Engineer: The target is an SMI1/KNR4 family protein from Pseudomonas: MQLPDAYVQMLNSADGFSLQNGVILYSSSELVERNKTLEVDKYASAYLAIGDDSGGRSIMLPLAGKGVYLVDQGSMDSDEFKRIGMSLTDWITDGCVI

The starting antibody Fv, numbered sequentially along each chain, is: VH: EVQLQQSGPELVKPGASVKISCKTSGYTFTDYFMYWVKQSLGKSLEWIGGNDPETGATTYKQFFKGKATLTVDKSSSTAYMELRSLTSEDSAVYYCARMQFTPDETEVFWGQGTSVTVSS VL: DIVMTQSQKFMSTSVGDRVSVTCKSSQNVKKYLAWYQQKPGQSPKALIYSASKRFSGVPDHFTGSGSGTDFTLTISNVQSADLAEYFCQQYSSLPLTFGGGTKLEIK

Structure prediction before any mutation:
Amino acid sequence: MQLPDAYVQMLNSADGFSLQNGVILYSSSELVERNKTLEVDKYASAYLAIGDDSGGRSIMLPLAGKGVYLVDQGSMDSDEFKRIGMSLTDWITDGCVI
Amino acid sequence: EVQLQQSGPELVKPGASVKISCKTSGYTFTDYFMYWVKQSLGKSLEWIGGNDPETGATTYKQFFKGKATLTVDKSSSTAYMELRSLTSEDSAVYYCARMQFTPDETEVFWGQGTSVTVSS
Amino acid sequence: DIVMTQSQKFMSTSVGDRVSVTCKSSQNVKKYLAWYQQKPGQSPKALIYSASKRFSGVPDHFTGSGSGTDFTLTISNVQSADLAEYFCQQYSSLPLTFGGGTKLEIK
Repeated sequence: MQLPDAYVQMLNSADGFSLQNGVILYSSSELVERNKTLEVDKYASAYLAIGDDSGGRSIMLPLAGKGVYLVDQGSMDSDEFKRIGMSLTDWITDGCVI
Repeated sequence: EVQLQQSGPELVKPGASVKISCKTSGYTFTDYFMYWVKQSLGKSLEWIGGNDPETGATTYKQFFKGKATLTVDKSSSTAYMELRSLTSEDSAVYYCARMQFTPDETEVFWGQGTSVTVSS
Repeated sequence: DIVMTQSQKFMSTSVGDRVSVTCKSSQNVKKYLAWYQQKPGQSPKALIYSASKRFSGVPDHFTGSGSGTDFTLTISNVQSADLAEYFCQQYSSLPLTFGGGTKLEIK
């Protein structure tokens, strides 16, 4: 599985981190386990779960396109995704607002 | 109106390099990935890779690593693809394409294509 | 890499007919599949995304169906302007991959 270059660049700069607003971005060592546990390849295979809000919602990155999305983990369905950032870089620079 | 205007046809000798341009207009260049696609005569389309104009980051299909180099110039809203060490197998039409497959925005725009012919 | 297979390379039909172009993926791509039309001498034109949704401006005689591994583009009431090659493309994983194409000839 190829990862988006923007996400790979982020992992090289900071391999996972957490913020005071409850946002967690997964490290490279956590990424595979979290996506397997959430069954992302089964329900939303065109996306990657890169983090969560510490409140049952996942932060999703598309494989083909720019954007950062939020979804309730109970309904891991791309039709329910809400855009929270224009790009990964912009979203991080803006303070990972959810 | 979104437009992707590619540079003109190239007729070149084996071993040479070419650099294809894809000048964009009608949208914010850095908001979308730019992809490149190869179409050989009588063959399917092949995804070469993509470039994020915001960061300069690139993704390549493994086969095209070392063959293609993708770059951008933000100031001119232009994406480039350089093909090196050309052989007859590189003869094809090459497209730039802005592809966005996201829940809130699904759009695909293609350049007109650039023909590259490699002949001795 | 996910291999996209269009087993029919050529299809011949008549104006007014219904034709179905098939596409199979080597792995489950769910509904993350697009269809393109390419007329002779032109760049591809996007027809269908999410397996069944038409892009803006695409005539309703183009219908996409299927999910998982088996997909169909149906062209009803074929017109002479539908002379083209048709490609499927998955966007479920990188690298993005295309089917080999199906050339539709109009008698």

Analyst: Every structure and outcome here is a computed prediction, and real binding may differ.

Engineer: Heavy Phe33, in CDR-H1, rests against target Gly65 and Lys66. Following F33L, how does binding compare with the start?

Analyst: It is predicted to bind better, so this candidate becomes the reference. Leucine keeps both contacts and perhaps fits this loop more easily than a rigid ring.

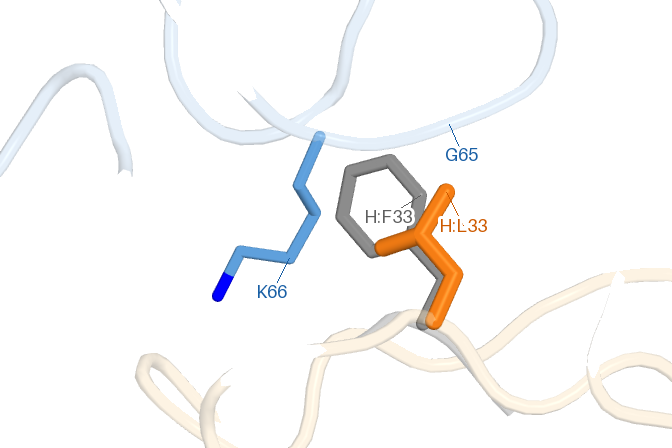
Heavy F33L beside Gly65 and Lys66, with the old side chain gray, the new one orange and the target blue. Each close-up shows one of several predicted models, with close polar atoms joined by dashes; the text follows the consensus of the predictions, so the two can differ.

Engineer: Heavy Asp104, in CDR-H3, hydrogen-bonds to target Tyr69 and salt-bridges Arg83. Would D104G make binding worse or better?

Analyst: Worse, by prediction. Glycine loses both partners, suggesting that the carboxylate matters.

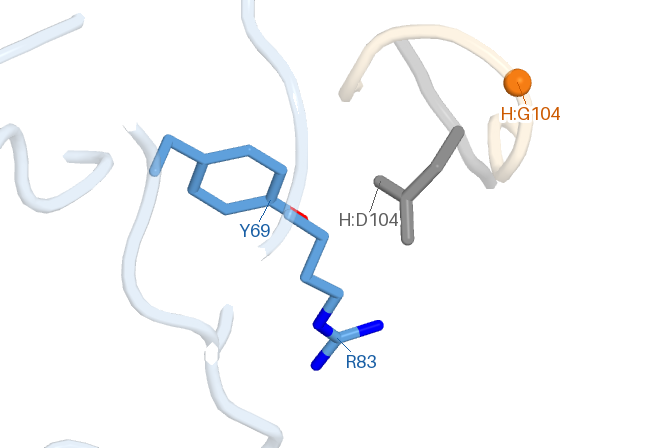
Heavy D104G with target Tyr69 and Arg83.

Engineer: Heavy Leu33 touches target Gly65 and Lys66, and heavy Phe101 holds Ala64. Light Tyr32 covers target Ala44 to Ala46 and hydrogen-bonds to Ser78. Is heavy L33F/F101Y with light Y32G bad news?

Analyst: Yes, predicted binding suffers badly. The binder shifts, heavy Tyr101 and light Gly32 have no stable contacts, and hydrogen bonds to target Asp5 disappear. No single change can be blamed.

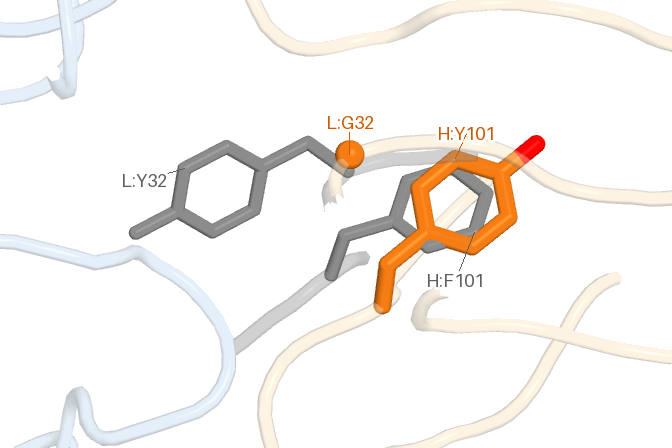
Light Y32G and heavy F101Y, with the old binder overlaid on the new pose.

Engineer: Heavy Asp31 grazes target Lys66 and Met86, heavy Thr59 hydrogen-bonds to Asp5, and heavy Val108 has no steady contact. Would D31F/T59R/V108I bind weaker or stronger?

Analyst: Stronger, the prediction says, making it the reference. Heavy Phe31 lies against target Met86 and bonds through its backbone to Arg83. Heavy Arg59 salt-bridges target Asp5 and bonds to Leu3's backbone, while heavy Ile108 stays clear. Greasy packing and charge pairing could both contribute.

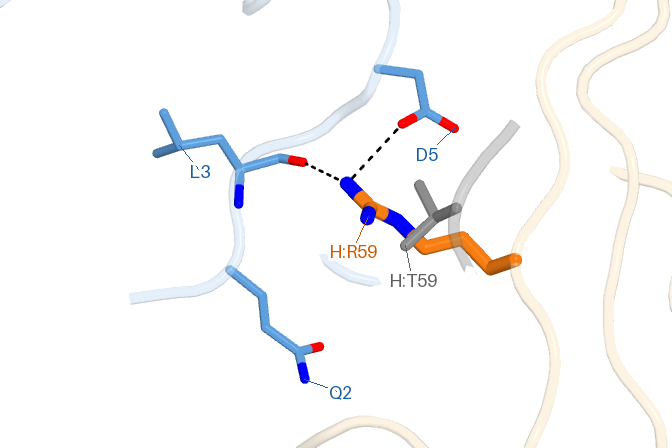
Heavy T59R with target Gln2, Leu3 and Asp5.

Engineer: Light Tyr32 covers target Ala44 to Ala46, light Ser50 hydrogen-bonds to Asp79, and light Ser92 brushes Ser45 and Ala46. With Y32D/S50N/S92D, would binding suffer?

Analyst: Yes, it is expected to. Light Asp92 bonds to target Ser45, but the ring's packing and the Asp79 bond go, as do light Lys31's salt bridges to Asp77 and Asp79. Extra negative charge may suit this acidic patch poorly.

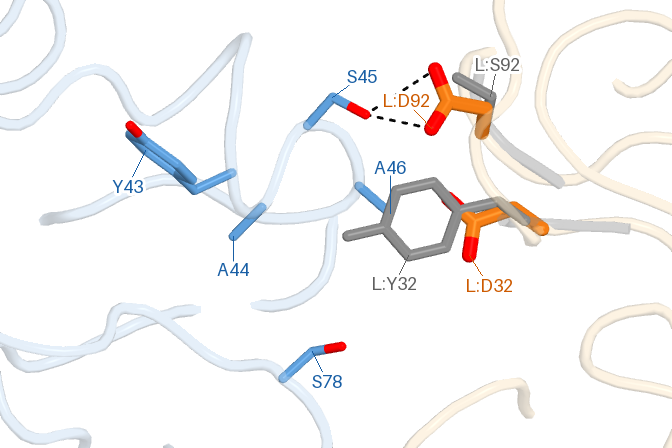
Light Y32D/S92D with target Tyr43 to Ala46 and Ser78.

Engineer: Heavy Phe31, Leu33 and Arg59 engage target Met86, the Gly65 loop and Asp5, respectively. How does F31D/L33A/R59T compare with the reference?

Analyst: Modelled binding is worse. Heavy Ala33 hardly reaches the loop, and heavy Thr59 trades the salt bridge for hydrogen bonds, though heavy Asp31 still meets Met86. Any of the three may be responsible.

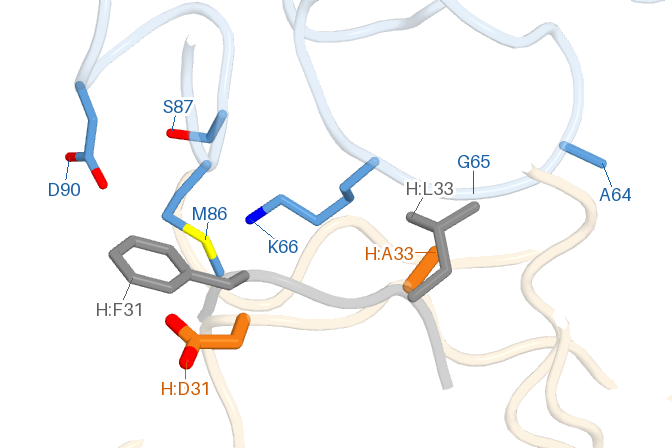
Heavy F31D/L33A near target Gly65, Lys66 and Met86.

Engineer: Light Leu94's backbone hydrogen-bonds to target Gln2. Would L94W be worse or better?

Analyst: Neither, by prediction, so the reference stays. Tryptophan leans on Gln2 instead, and heavy Arg59 loses its salt bridge. The extra bulk seems to bring no net benefit.

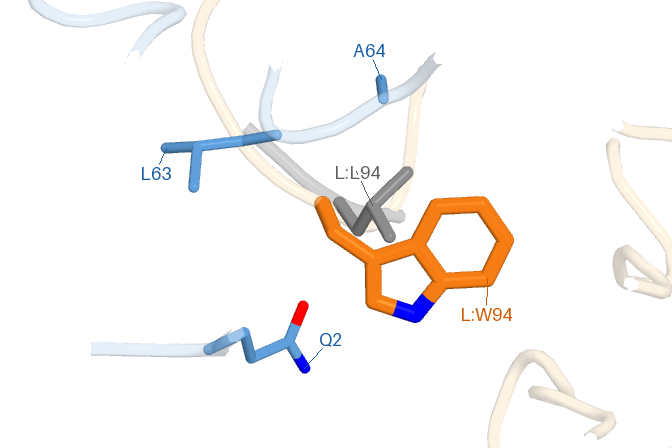
Light L94W with target Gln2, Leu63 and Ala64.

Engineer: Heavy Arg59 pairs with target Asp5, light Tyr32 covers Ala44 to Ala46, and light Leu96 skims Ala64. Is heavy R59D with light Y32K/L96I bad news?

Analyst: Yes, predicted binding falls sharply. Light Lys32 salt-bridges target Asp79 but abandons the ring's contacts, and light Ile96 loses touch. Heavy Asp59 only grazes target Gln2, and Asp5 may repel it.

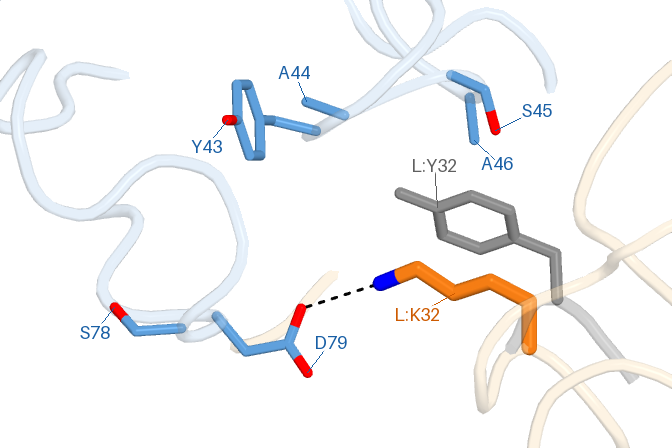
Light Y32K with target Tyr43 to Ala46, Ser78 and Asp79.

Engineer: In the current reference, heavy Phe101 only brushes target Tyr47. Would F101Q bind weaker or stronger?

Analyst: Much weaker, as modelled. Glutamine brushes Tyr47 too, so direct contacts don't explain it. Heavy Pro103 loses target Phe81 and light Ser50 loses Asp79, hinting that the phenylalanine supports CDR-H3's shape.

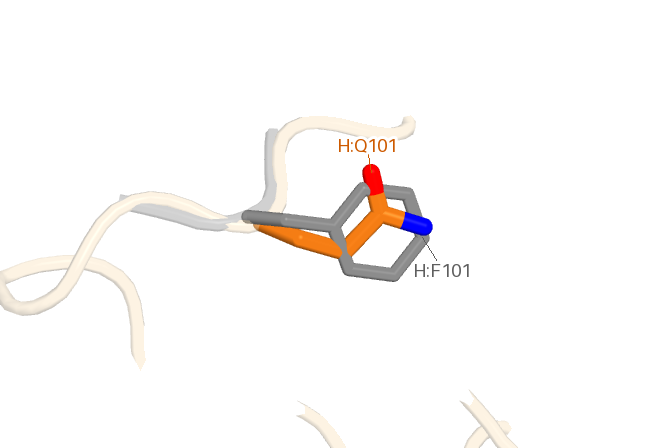
Heavy F101Q, with no target residue close enough to draw.

Engineer: Heavy Ala57 touches target Asp5, light Tyr32 covers Ala44 to Ala46, and light Lys53 salt-bridges Asp79. Would binding suffer with heavy A57R and light Y32N/K53T?

Analyst: Yes, heavily, in the prediction. Heavy Arg57 additionally reaches target Gln9, but light Asn32 has just a bond to Ser45, and light Thr53 releases Asp79. Those losses probably outweigh the gain.

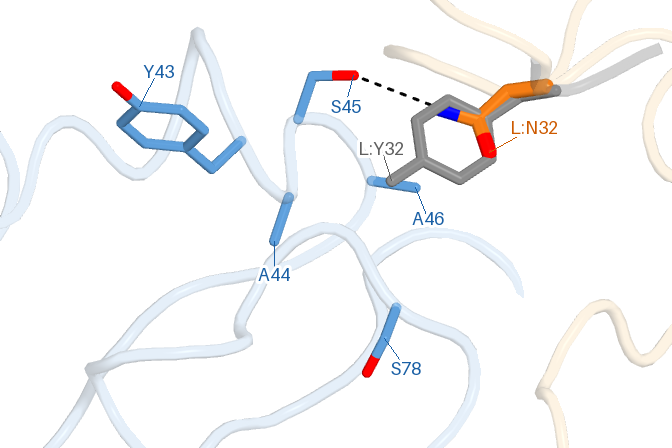
Light Y32N with target Tyr43 to Ala46 and Ser78.

Engineer: Light Tyr32 also has that hydrogen bond to target Ser78. How does Y32F alone compare?

Analyst: It is predicted to bind comparably, and isn't kept. Phenylalanine loses the bond but lies against Ala44 to Ala46 and Ser78. The ring seems to be what counts, which fits the earlier candidates lacking it, though they carried other changes.

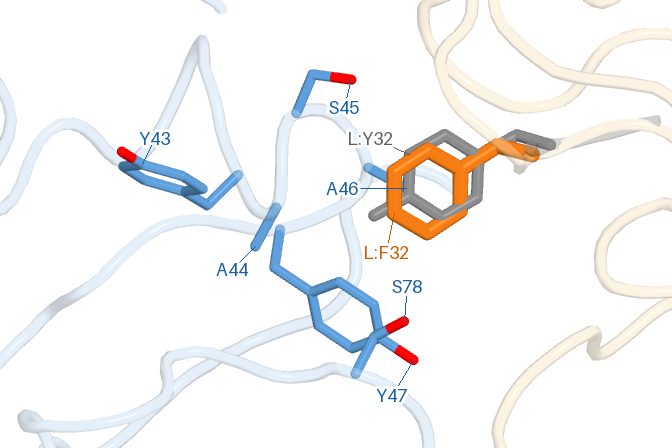
Light Y32F with target Tyr43 to Tyr47 and Ser78.

Engineer: Heavy Gln100 sits against target Gly65 and hydrogen-bonds to Tyr69 and Lys66's backbone. Would Q100W be worse or better?

Analyst: Far worse, by prediction. Tryptophan keeps only Gly65, while heavy Thr102 and Asp104 also lose contacts. This spot probably needs a slim, polar side chain.

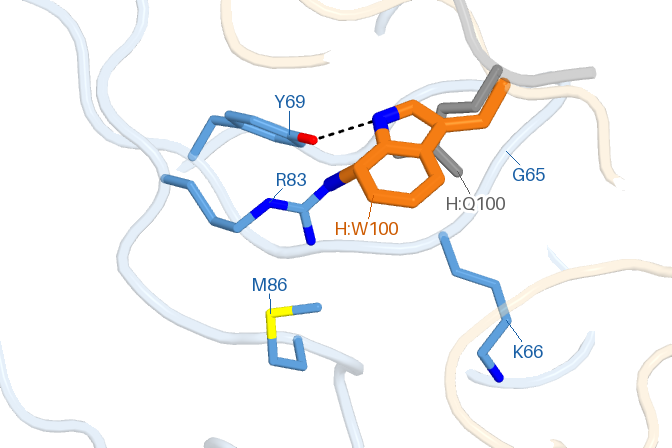
Heavy Q100W near target Gly65, Lys66 and Tyr69.

Engineer: Light Leu96 scarcely reaches target Ala64. Is L96N bad news?

Analyst: No, the computed effect is neutral, and the reference stands. Asparagine makes no lasting contact, and gains and losses elsewhere apparently cancel.

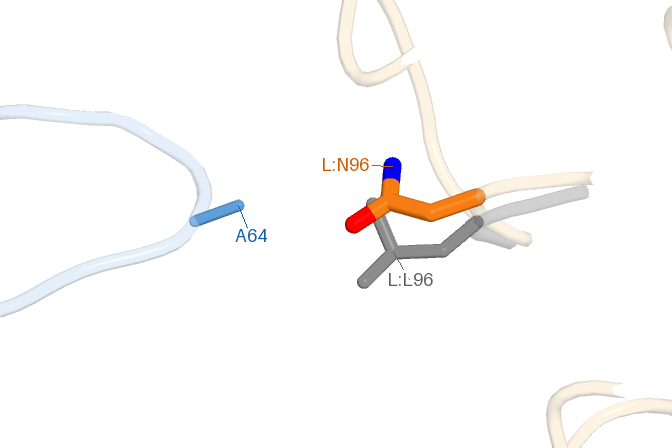
Light L96N with target Ala64.

Engineer: Heavy Thr30's backbone hydrogen-bonds to target Lys66. Would T30P bind weaker or stronger?

Analyst: Roughly equal, as predicted, so threonine stays. The bond goes, but heavy Phe31 picks up target Ser87 and heavy Arg59 picks up Gln2, perhaps compensating.

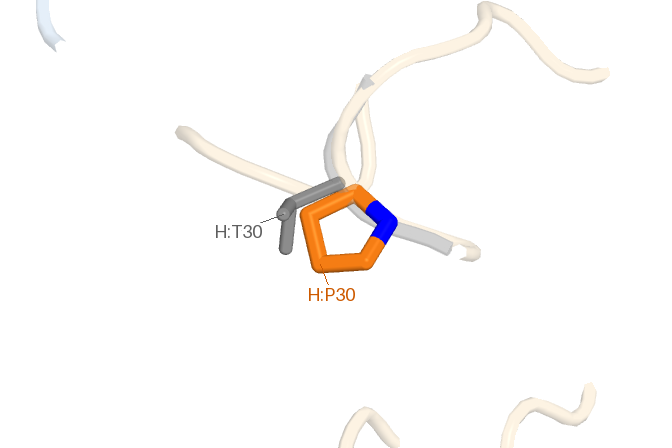
Heavy T30P, with no target residue close enough to draw.

Engineer: Heavy Phe31 meets target Met86, heavy Leu33 meets Gly65 and Lys66, and heavy Met99 grazes Ala64. With F31D/L33N/M99P, would binding suffer?

Analyst: Yes, a large drop is predicted. Heavy Asp31 and Pro99 barely reach the target, and heavy Asn33 keeps only Lys66. Lost hydrophobic packing may be responsible, or proline may distort CDR-H3.

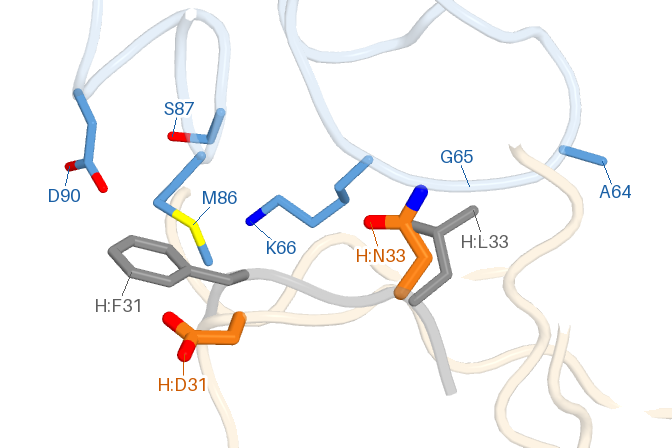
Heavy F31D/L33N near target Gly65, Lys66 and Met86.

Engineer: Light Val29, in CDR-L1, has no steady target contact. How does V29R compare with the reference?

Analyst: It is predicted to bind better and is kept. Arginine has no steady contact either. Light Ser92 settles against target Ala46 and light Lys30 loses a bond to Asp41's backbone, but the contacts don't really explain the gain.

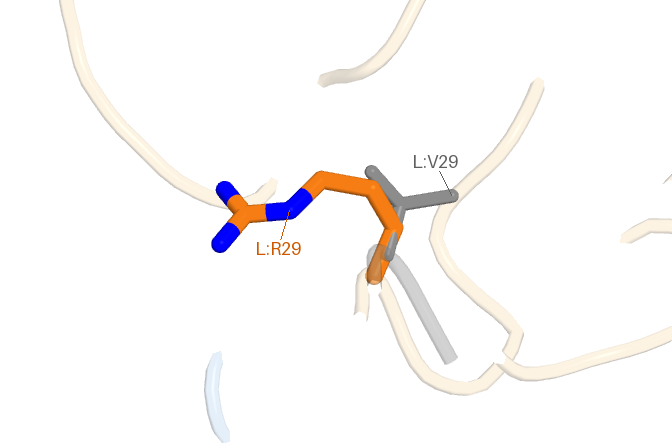
Light V29R, with no target residue close enough to draw.

Engineer: Which design is best overall?

Analyst: That last candidate, carrying heavy D31F/F33L/T59R/V108I and light V29R. Its modelled interface is confident, and it is predicted to bind far better than the start: VH: EVQLQQSGPELVKPGASVKISCKTSGYTFTFYLMYWVKQSLGKSLEWIGGNDPETGATRYKQFFKGKATLTVDKSSSTAYMELRSLTSEDSAVYYCARMQFTPDETEIFWGQGTSVTVSS VL: DIVMTQSQKFMSTSVGDRVSVTCKSSQNRKKYLAWYQQKPGQSPKALIYSASKRFSGVPDHFTGSGSGTDFTLTISNVQSADLAEYFCQQYSSLPLTFGGGTKLEIK

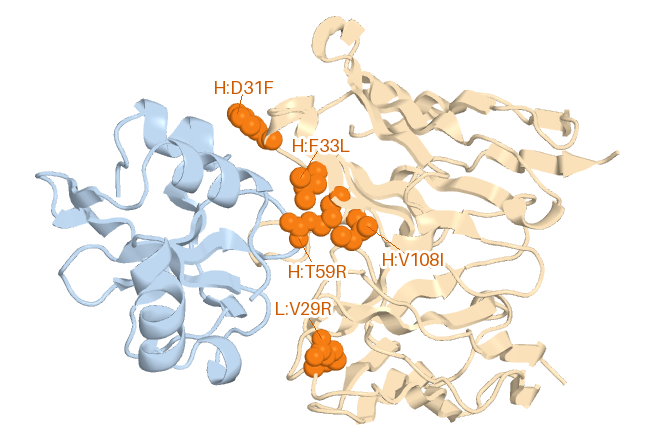
The final complex, with the target pale blue, the binder pale orange and changed side chains as orange spheres.

Engineer: What does this target want from a binder?

Analyst: The predictions favor a CDR-H3 with slim, polar Gln100 bonding to target Lys66 and Tyr69, acidic Asp104 facing target Arg83, and Phe101 retained despite its scant contact. They prefer leucine to phenylalanine at heavy 33, and an aromatic ring at light 32 over target Ala44 to Ala46. Heavy Phe31 on Met86 and heavy Arg59 at Asp5 look useful, though neither is tested alone. Light Arg29 helps for unclear reasons.

The final model also pairs heavy Asp52 and Glu54 with target Lys66, and light Lys31 and Lys53 with the Asp77/Asp79 patch. Heavy 30 and light 94 and 96 tolerate the changes tried. The predictions argue against bulk at heavy 100, losing the ring at heavy 101 or the acid at heavy 104 and, more tentatively, against removing light 32's ring or placing acids near the target's aspartates.